Q: A phenylalanine in a loop near the target's C terminus sits among several side chains of a nanobody. The target is a bacterial BRCT domain-containing protein: MAGKTFVLSGALESMGRQEATEKIEALGGKVSGSVSKKTDFLLSGEKSGSKYTKAQELGIAIIDEDAFLALVTGGGFDL

The nanobody binder starts as: QVQLQESGGGVVGPGGSLRLACAFSGRPFSLINMAWFRQTPGEERDFVAAINTISGRTSYGDFVEGRFTITRDNAKNTVNLQMNFLKPEDTADYYCAALVLTPLLLLKVYWGQGTQVTVSS

Predicted starting complex, target first:
């Protein structure tokens, strides 16, 4: 995750937004409030709405909760 | 569609070695990472090791302590986990996982069925 910018959208079942932000930052990532061309990933929970649509329009890769959990467990995959 | 098949599990004494293999098949698109996780009944899955399929960079869970090595065999389209100096606490189901970017730009994790490793005296 080092050097990658994330936007959180929707609600995760396993954790709140603050916990998700902390896990991303601990692995060297950054969380932004809005989707832009500088966004690397959208972390999509349930009911993601307009941020999900914006990410698709901008060609931003989208991570569902299962993939996110695998990424942050024990230091995670290297993106 | 992606399919993962683990093999190489079994029973070994303390201090022994096993080599797990994970065969990846199916297609599509970008395979980003492959990894091994393990799980004991009633507990959450633990991260064991991962390899980035482009850079070859590897990472390991803290409990590995240099005993395991993940490698990728491009010729056989497999990822291996060499496990040395096995301890009873390494007893678990070991799962292969693949991190894949789909054509719709969705980053998905696919899981294998698991292979049991048992370390007993």
């Amino acid at each position: 995750m080092a050097g990658k910018t994330f936007v959180l959208s929707g609600a995760l079942e396993s954790m709140g937004r603050q916990e998700a932000t902390e896990k991303i930052e601990a692995l060297g990532g950054k969380v932004s409030g809005s989707v832009s061309k500088k966004t690397d990933f959208l972390l999509s929970g349930e009911k993601s709405g307009s941020k999900y649509t914006k990410a698709q329009e901008l060609g931003i890769a989208i991570i569902d909760e299962d993939a996110f959990l695998a990424l942050v467990t024990g230091g995670g995959f290297d993106l | 569609q992606v399919q993962l098949q683990e093999s190489g599990g079994g029973v070994v004494g303390p201090g022994g070695s096993l080599r797990l293999a994970c065969a990846f098949s199916g297609r599509p698109f970008s395979l980003i990472n492959m990894a091994w996780f393990r799980q004991t009944p009633g507990e959450e899955r633990d991260f064991v090791a991962a390899i980035n399929t482009i850079s070859g960079r590897t990472s390991y869970g803290d409990f590995v302590e240099g005993r395991f090595t993940i490698t990728r065999d491009n010729a056989k389209n497999t990822v291996n986990l060499q496990m040395n100096f096995l301890k009873p606490e390494d007893t678990a189901d070991y799962y292969c996982a693949a991190l894949v970017l789909t054509p719709l730009l969705l980053l998905k994790v696919y899981w294998g069925q698991g292979t049991q490793v048992t370390v007993s005296s």

How do they meet?

A: That phenylalanine, target F77, lies against the binder's CDR1, CDR3 and framework. CDR3 also pairs its backbone with target I62. Structures and effects on binding all come from prediction here, with none measured in a laboratory. Each round mutates the parent, the best binder so far.

Q: Round 1 changes L to V at position 106, which touches target I62, and V to Y at position 109, which touches target A67, A70 and F77. What happens?

A: The score is about level, so the parent stays. V106 grazes target Y52 and I62, while Y109 trades F77 for L71. Binder A35 and F37 also lose F77, perhaps offset by new contacts from binder N52 and S59.

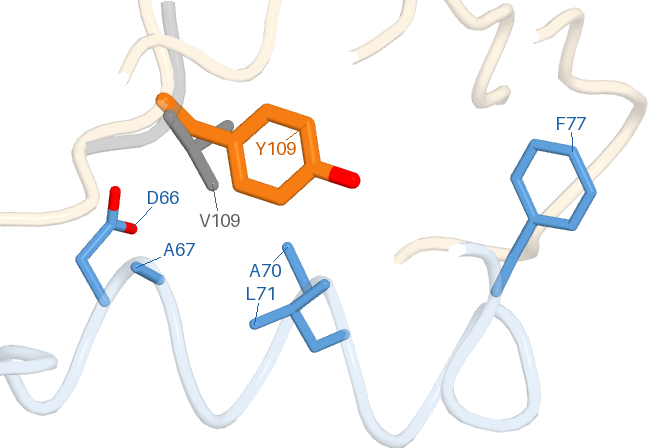
V to Y at position 109 near target A67, A70, L71 and F77, with the old side chain gray, the new orange and the target blue. Only one of the repeated predictions is pictured each time, with dashes for its possible hydrogen bonds; the text follows the consensus of the predictions, so the two can differ.

Q: Round 2 has N to D at position 52, L to S at position 101 and L to I at position 105. The originals meet target D78, A61 and G59, respectively.

A: This is expected to hurt greatly, and no reliable binding arrangement emerges. The new aspartate may repel target D78, though its effect isn't isolated.

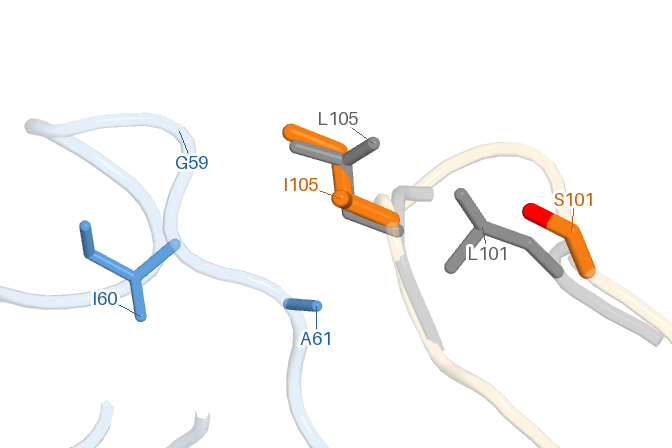
L to I at position 105 and L to S at position 101, near target G59, I60 and A61.

Q: Round 3 makes A to P at position 35 and V to I at position 109, both on target F77, L to H at position 106, on I62, and L to N at position 107, on F41 and I63.

A: It is far inferior by the score, with no dependable placement. A polar residue at 107 probably suits its greasy surroundings poorly, and proline could distort the binder.

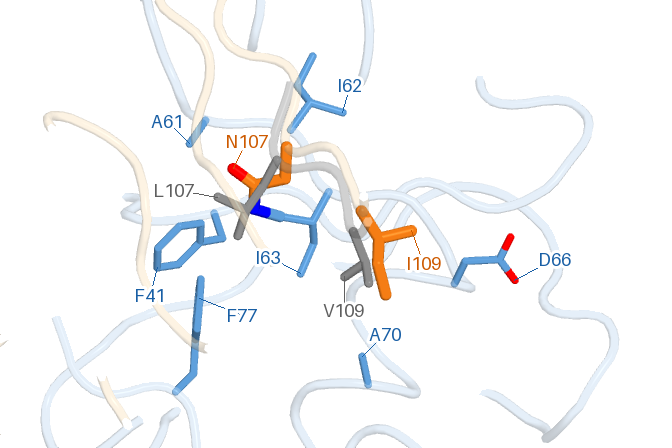
L to N at position 107 and V to I at position 109, near target F41, I63 and F77.

Q: What about round 4, with L to Y at position 101, grazing target A61, and L to P at position 106, on I62?

A: It is expected to hurt. Y101 finds no lasting contact. P106 keeps I62, but binder L105 loses target G59 and its backbone bond to I62, so proline may bend the paired stretch.

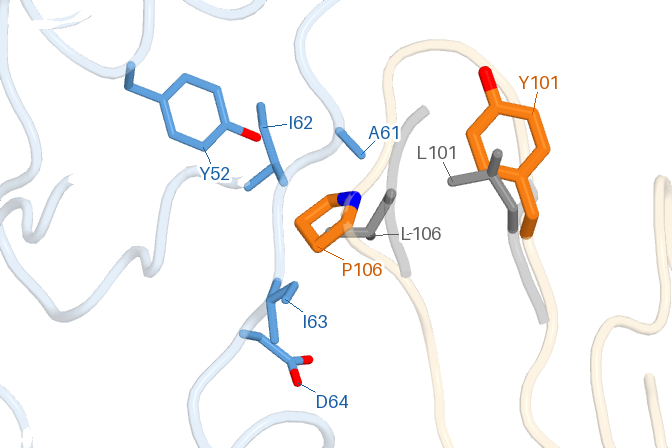
L to P at position 106 and L to Y at position 101, near target A61 and I62.

Q: Round 5 brings N to A at position 33 and L to P at position 99, both on target F77, plus S to R at position 59, grazing G76.

A: It is inferior by the score. F77 stays covered and R59 reaches target G75, but position 33 loses its hydrogen bond to target D78, and binder K108 its salt bridge to D64. Proline may be shifting CDR3.

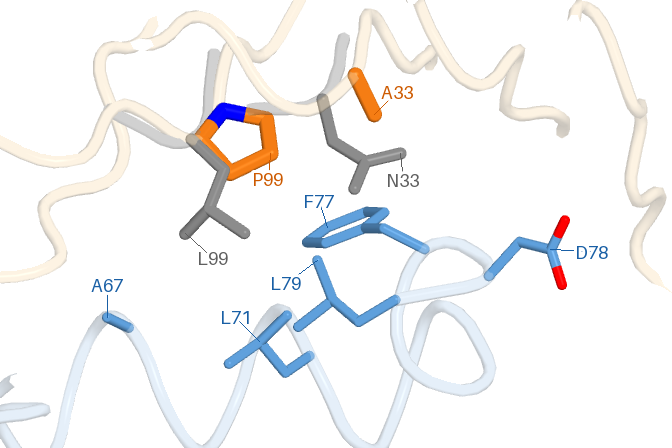
N to A at position 33 and L to P at position 99, near target F77 and D78.

Q: Round 6 tries N to G at position 33 and L to I at position 99, both on target F77, and L to S at position 107, on F41 and I63.

A: It is expected to hurt badly, leaving the binder's placement uncertain. Shrinking 33 and 107 plausibly weakens two hydrophobic patches at once.

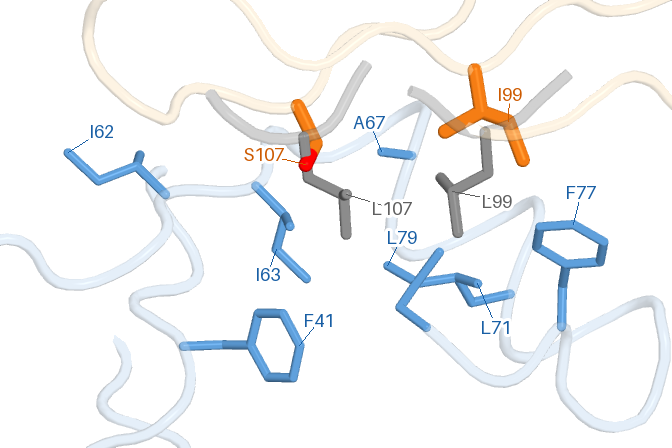
L to S at position 107 and L to I at position 99, near target F41, I63 and F77.

Q: And round 7, with L to I at position 101, grazing target A61, and L to V at position 106, on I62?

A: Little change is expected, and the parent stays. I101 brushes target A61, and V106 brushes Y52 and I62. Both positions seem to tolerate similar aliphatic residues.

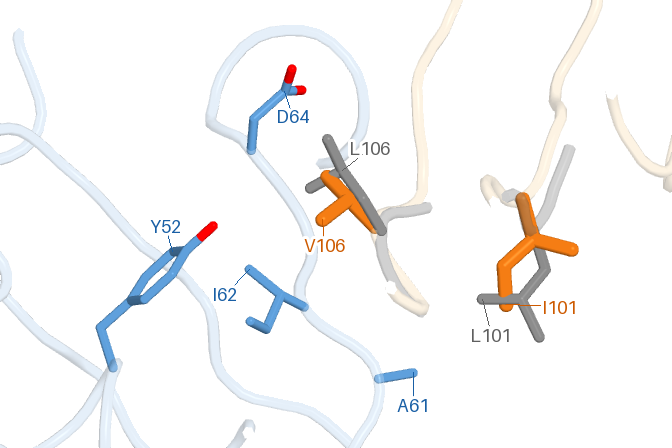
L to V at position 106 and L to I at position 101, near target Y52, A61 and I62.

Q: Round 8 has S to Y at position 55, without steady contact, S to Y at position 59, grazing target G76, L to H at position 105, on target G59, and L to Y at position 106, on I62.

A: By the score, it is inferior. Binder Y59, H105 and Y106 hydrogen-bond to target D78, G59 and Y52, respectively, while Y55 stays free. Binder N33 and R57 lose their bonds to D78, so the new bonds may come at the expense of old ones.

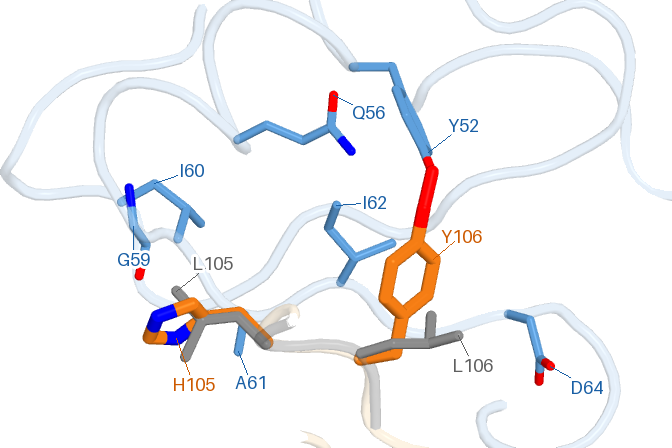
L to H at position 105 and L to Y at position 106, near target Y52, G59 and I62.

Q: Round 9 changes N to I at position 33, which touches target F77 and bonds to D78's backbone, and L to I at position 107, on F41 and I63 and backbone-paired with I62.

A: This is expected to help greatly and becomes the parent. I33 keeps F77 without the hydrogen bond, and binder F47 joins it there. I107 adds target A61 and a backbone bond to D64. Isoleucine plausibly suits the aromatic ring at one site and favors an extended backbone at the other, but neither mutation can take sole credit.

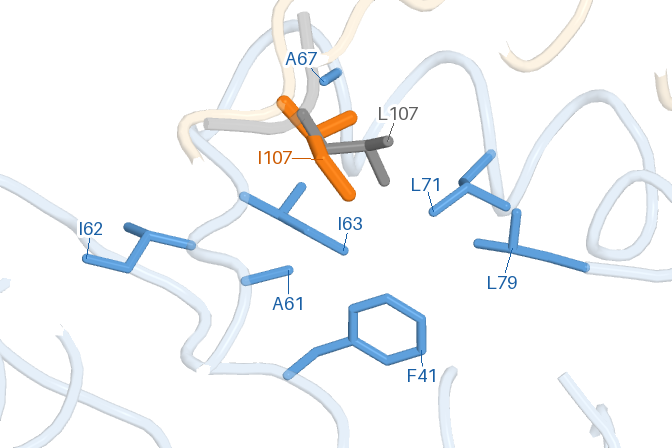
L to I at position 107, near target F41, A61, I62 and I63.

Q: Round 10 makes I to V at position 33 and L to A at position 99, both on target F77, and R to H at position 57, salt-bridged to D78.

A: It is far inferior by the score. V33 and A99 still touch F77, while H57 hardly reaches D78. The smaller side chains probably enclose the ring less snugly.

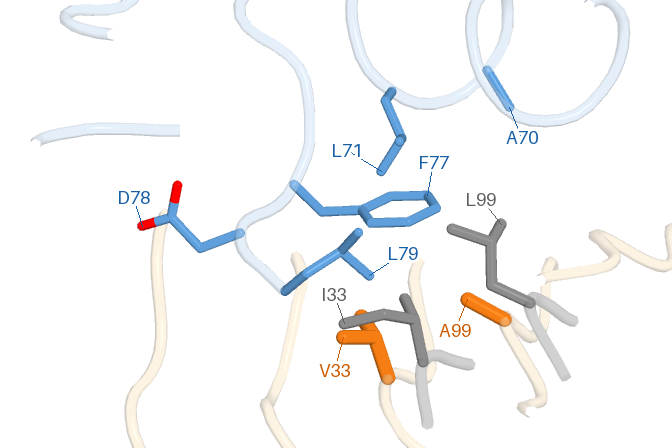
I to V at position 33 and L to A at position 99, near target F77 and L79.

Q: Round 11 combines S to T at position 59, grazing target F77, L to T at position 99, on F77, L to F at position 105, on target G59, and I to V at position 107, on F41, A61 and I63.

A: It is expected to hurt severely. F105 keeps its contacts, but T59 shifts to target L79 and T99 to L71, and V107 loses F41, A61 and the D64 bond. Binder I33, A35 and F37 release F77, suggesting that both patches loosen.

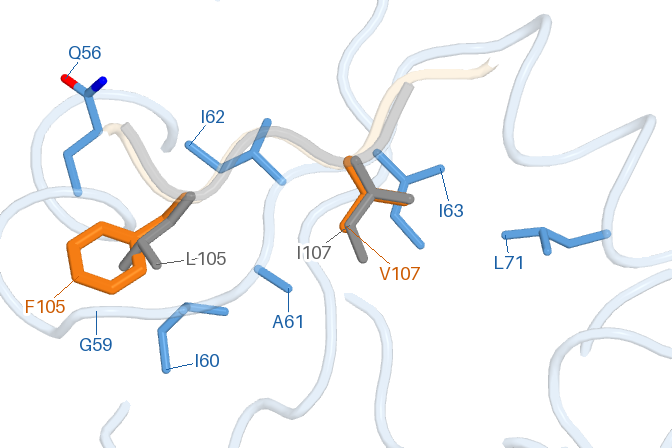
I to V at position 107 and L to F at position 105, near target G59, I62 and I63.

Q: Round 12 has A to S at position 35, on target F77, N to D at position 52 and R to Y at position 57, both bonded to D78, and L to P at position 106, on I62.

A: By the score it is far inferior, and no convincing complex forms. Adding an acid while removing a positive charge beside D78 may be responsible, as may the proline.

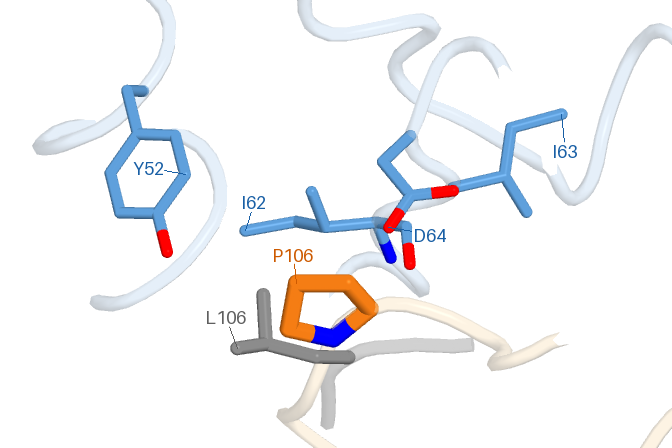
L to P at position 106, near target Y52 and I62.

Q: Round 13 tries L to I at position 31 and T to D at position 102, neither in steady contact, and L to I at position 106, on target I62.

A: It is superior by the score, and all three carry forward. I31 and D102 remain free, and I106 only skims target Y52 and I62. The contacts don't explain the gain.

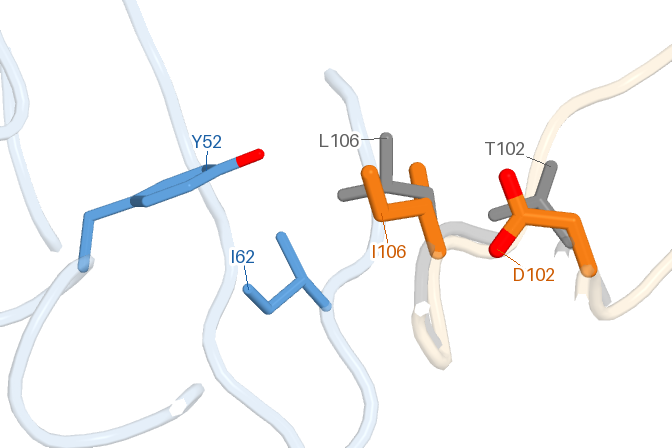
L to I at position 106 and T to D at position 102, with target Y52 and I62.

Q: What about round 14, with F to H at position 29 and T to M at position 53, neither steadily touching the target?

A: It scores about the same, so neither is kept. Both new residues stay off the interface, which probably explains why.

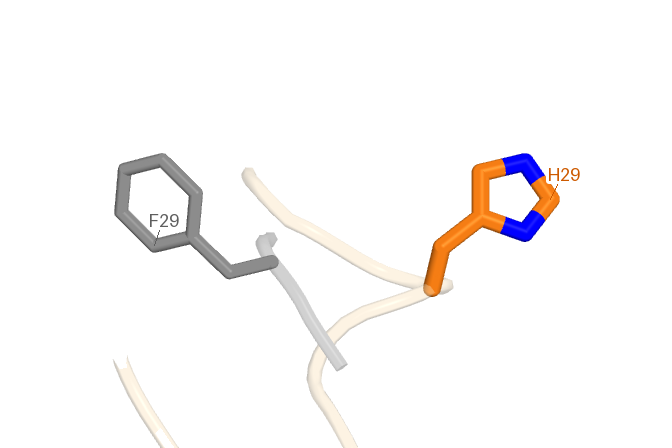
F to H at position 29, with the old binder overlaid on the new pose and no target residue near enough to draw.

Q: Round 15 makes P to G at position 28 and S to T at position 30, both without lasting contacts, and L to I at position 99, on target F77.

A: This is expected to hurt. I99 keeps F77 and adds target L71, but binder I33 and R57 lose packing against L79 and D78. Altered branching or a floppier CDR1 might disturb the fit.

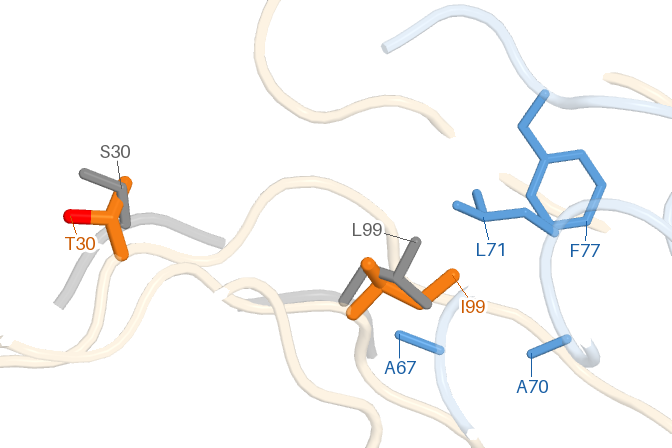
L to I at position 99 and S to T at position 30, with target L71 and F77.

Q: Round 16 changes A to D at position 50, on target F77, and V to S at position 109, on D66 and A67.

A: It is far inferior by the score. S109 keeps its neighbors, but D50 leaves F77 and bonds to target G75's backbone. A charge probably fits poorly in the pocket around the ring.

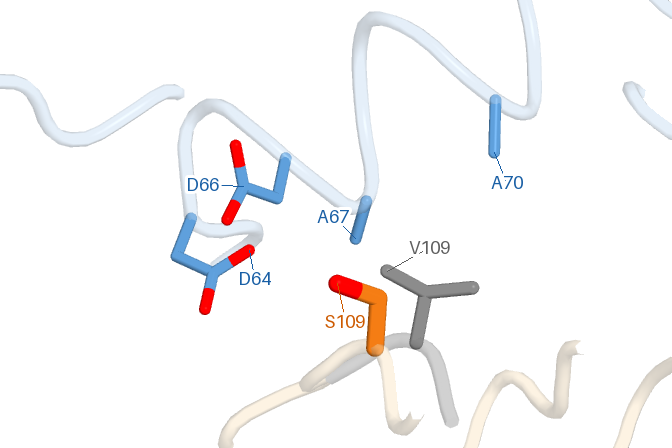
V to S at position 109, near target D66 and A67.

Q: Round 17 has L to I at position 101, grazing target A61, I to M at position 107, on F41 and I63, K to R at position 108, grazing D64 and A67, and V to G at position 109, on D66 and A67.

A: It is expected to hurt greatly. I101 has no steady partner, M107 trades target F41 for A67, and R108 and G109 meet D64. Flexible methionine and glycine may loosen this stretch of CDR3.

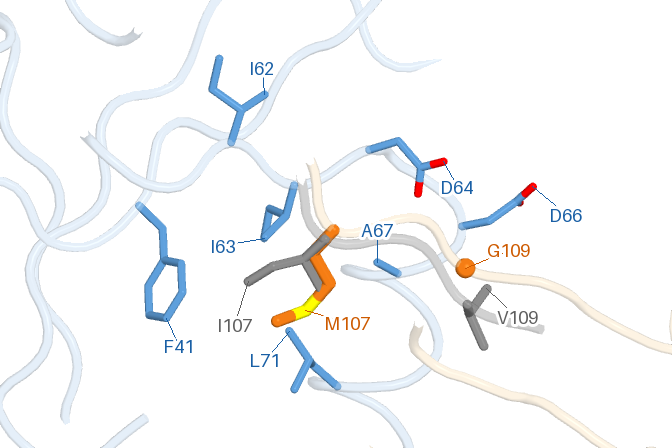
I to M at position 107 and V to G at position 109, near target F41, I63, D64 and A67.

Q: Round 18 brings I to L at position 32, grazing target L79, R to V at position 57, salt-bridged to D78, L to I at position 101, grazing A61, and P to R at position 103, without steady contact.

A: The set is expected to help and becomes the parent. L32 rests more fully on L79, V57 touches D78 without a salt bridge, and I101 and R103 gain nothing. Better packing on L79 may contribute, and the bridge appears dispensable here.

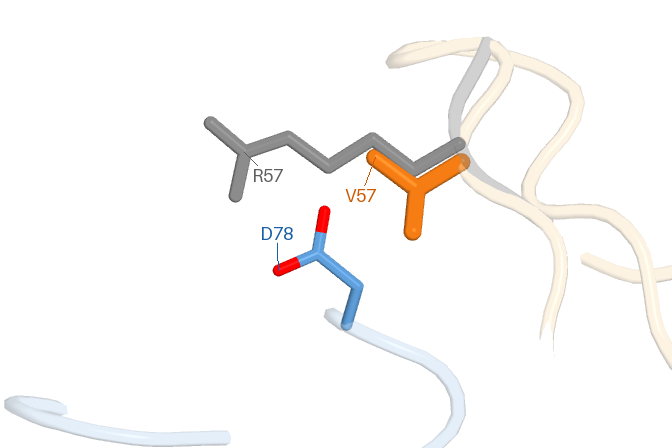
R to V at position 57, beside target D78.

Q: Round 19 tries N to T at position 52, bonded to the backbone of target F77 and D78, L to K at position 105, on G59, I to M at position 107, on F41 and I63, and K to S at position 108, salt-bridged to D64.

A: By the score, it is far inferior. K105 bonds to target G59's backbone and M107 adds A61, but T52 merely touches F77 and S108 loses the bridge. Binder A35 and F37 also lose F77. Weaker anchoring of the target loop is one likely reason.

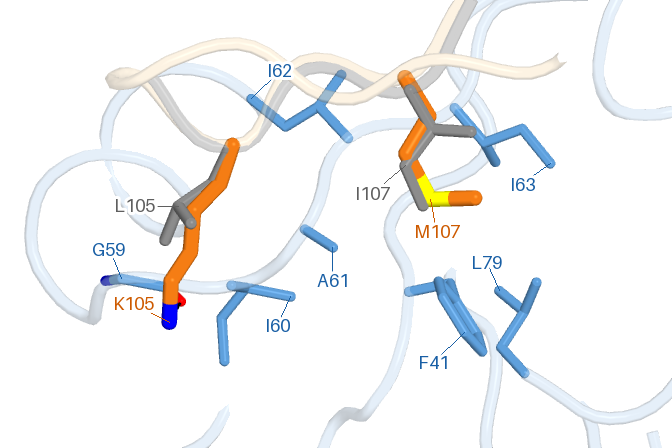
I to M at position 107 and L to K at position 105, near target F41, G59, I62 and I63.

Q: Which design is best overall?

A: The round 18 design, which also carries the mutations of rounds 9 and 13. It is far superior to the start by the score, with a confidently predicted interface: QVQLQESGGGVVGPGGSLRLACAFSGRPFSILIMAWFRQTPGEERDFVAAINTISGVTSYGDFVEGRFTITRDNAKNTVNLQMNFLKPEDTADYYCAALVIDRLLIIKVYWGQGTQVTVSS

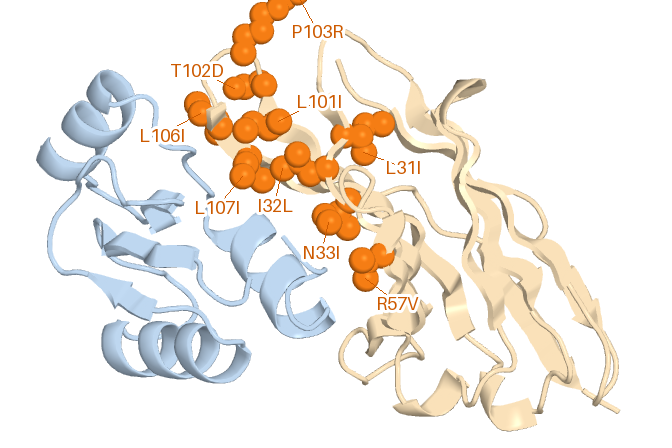
The final complex, with the target pale blue, the binder pale orange and side chains that differ from the start as orange spheres.

Q: What does this target want from a binder?

A: The predictions favor a nonpolar pocket around target F77, built from binder I33, F37, F47 and L99 with small A35 and A50. At its rim, binder L32 covers target L79, while polar N52 and S55 hydrogen-bond to target D78.

They also favor an extended CDR3, with L105 and I107 pairing their backbones with target I62, and I107 with D64 too. The branched hydrophobic side chain of I107 covers target F41 and I63, K108 offers D64 a positive charge, and V109 rests on D66 and A67. Binder positions 101 and 106 tolerate conservative swaps.

Because the mutations come in groups, the warnings are inferences. The predictions disfavor acids at binder positions 50 and 52, polar, smaller or more flexible residues at 107, proline at 106, and replacing leucine at 99 or 105. Extra hydrogen bonds alone do not ensure better predicted binding.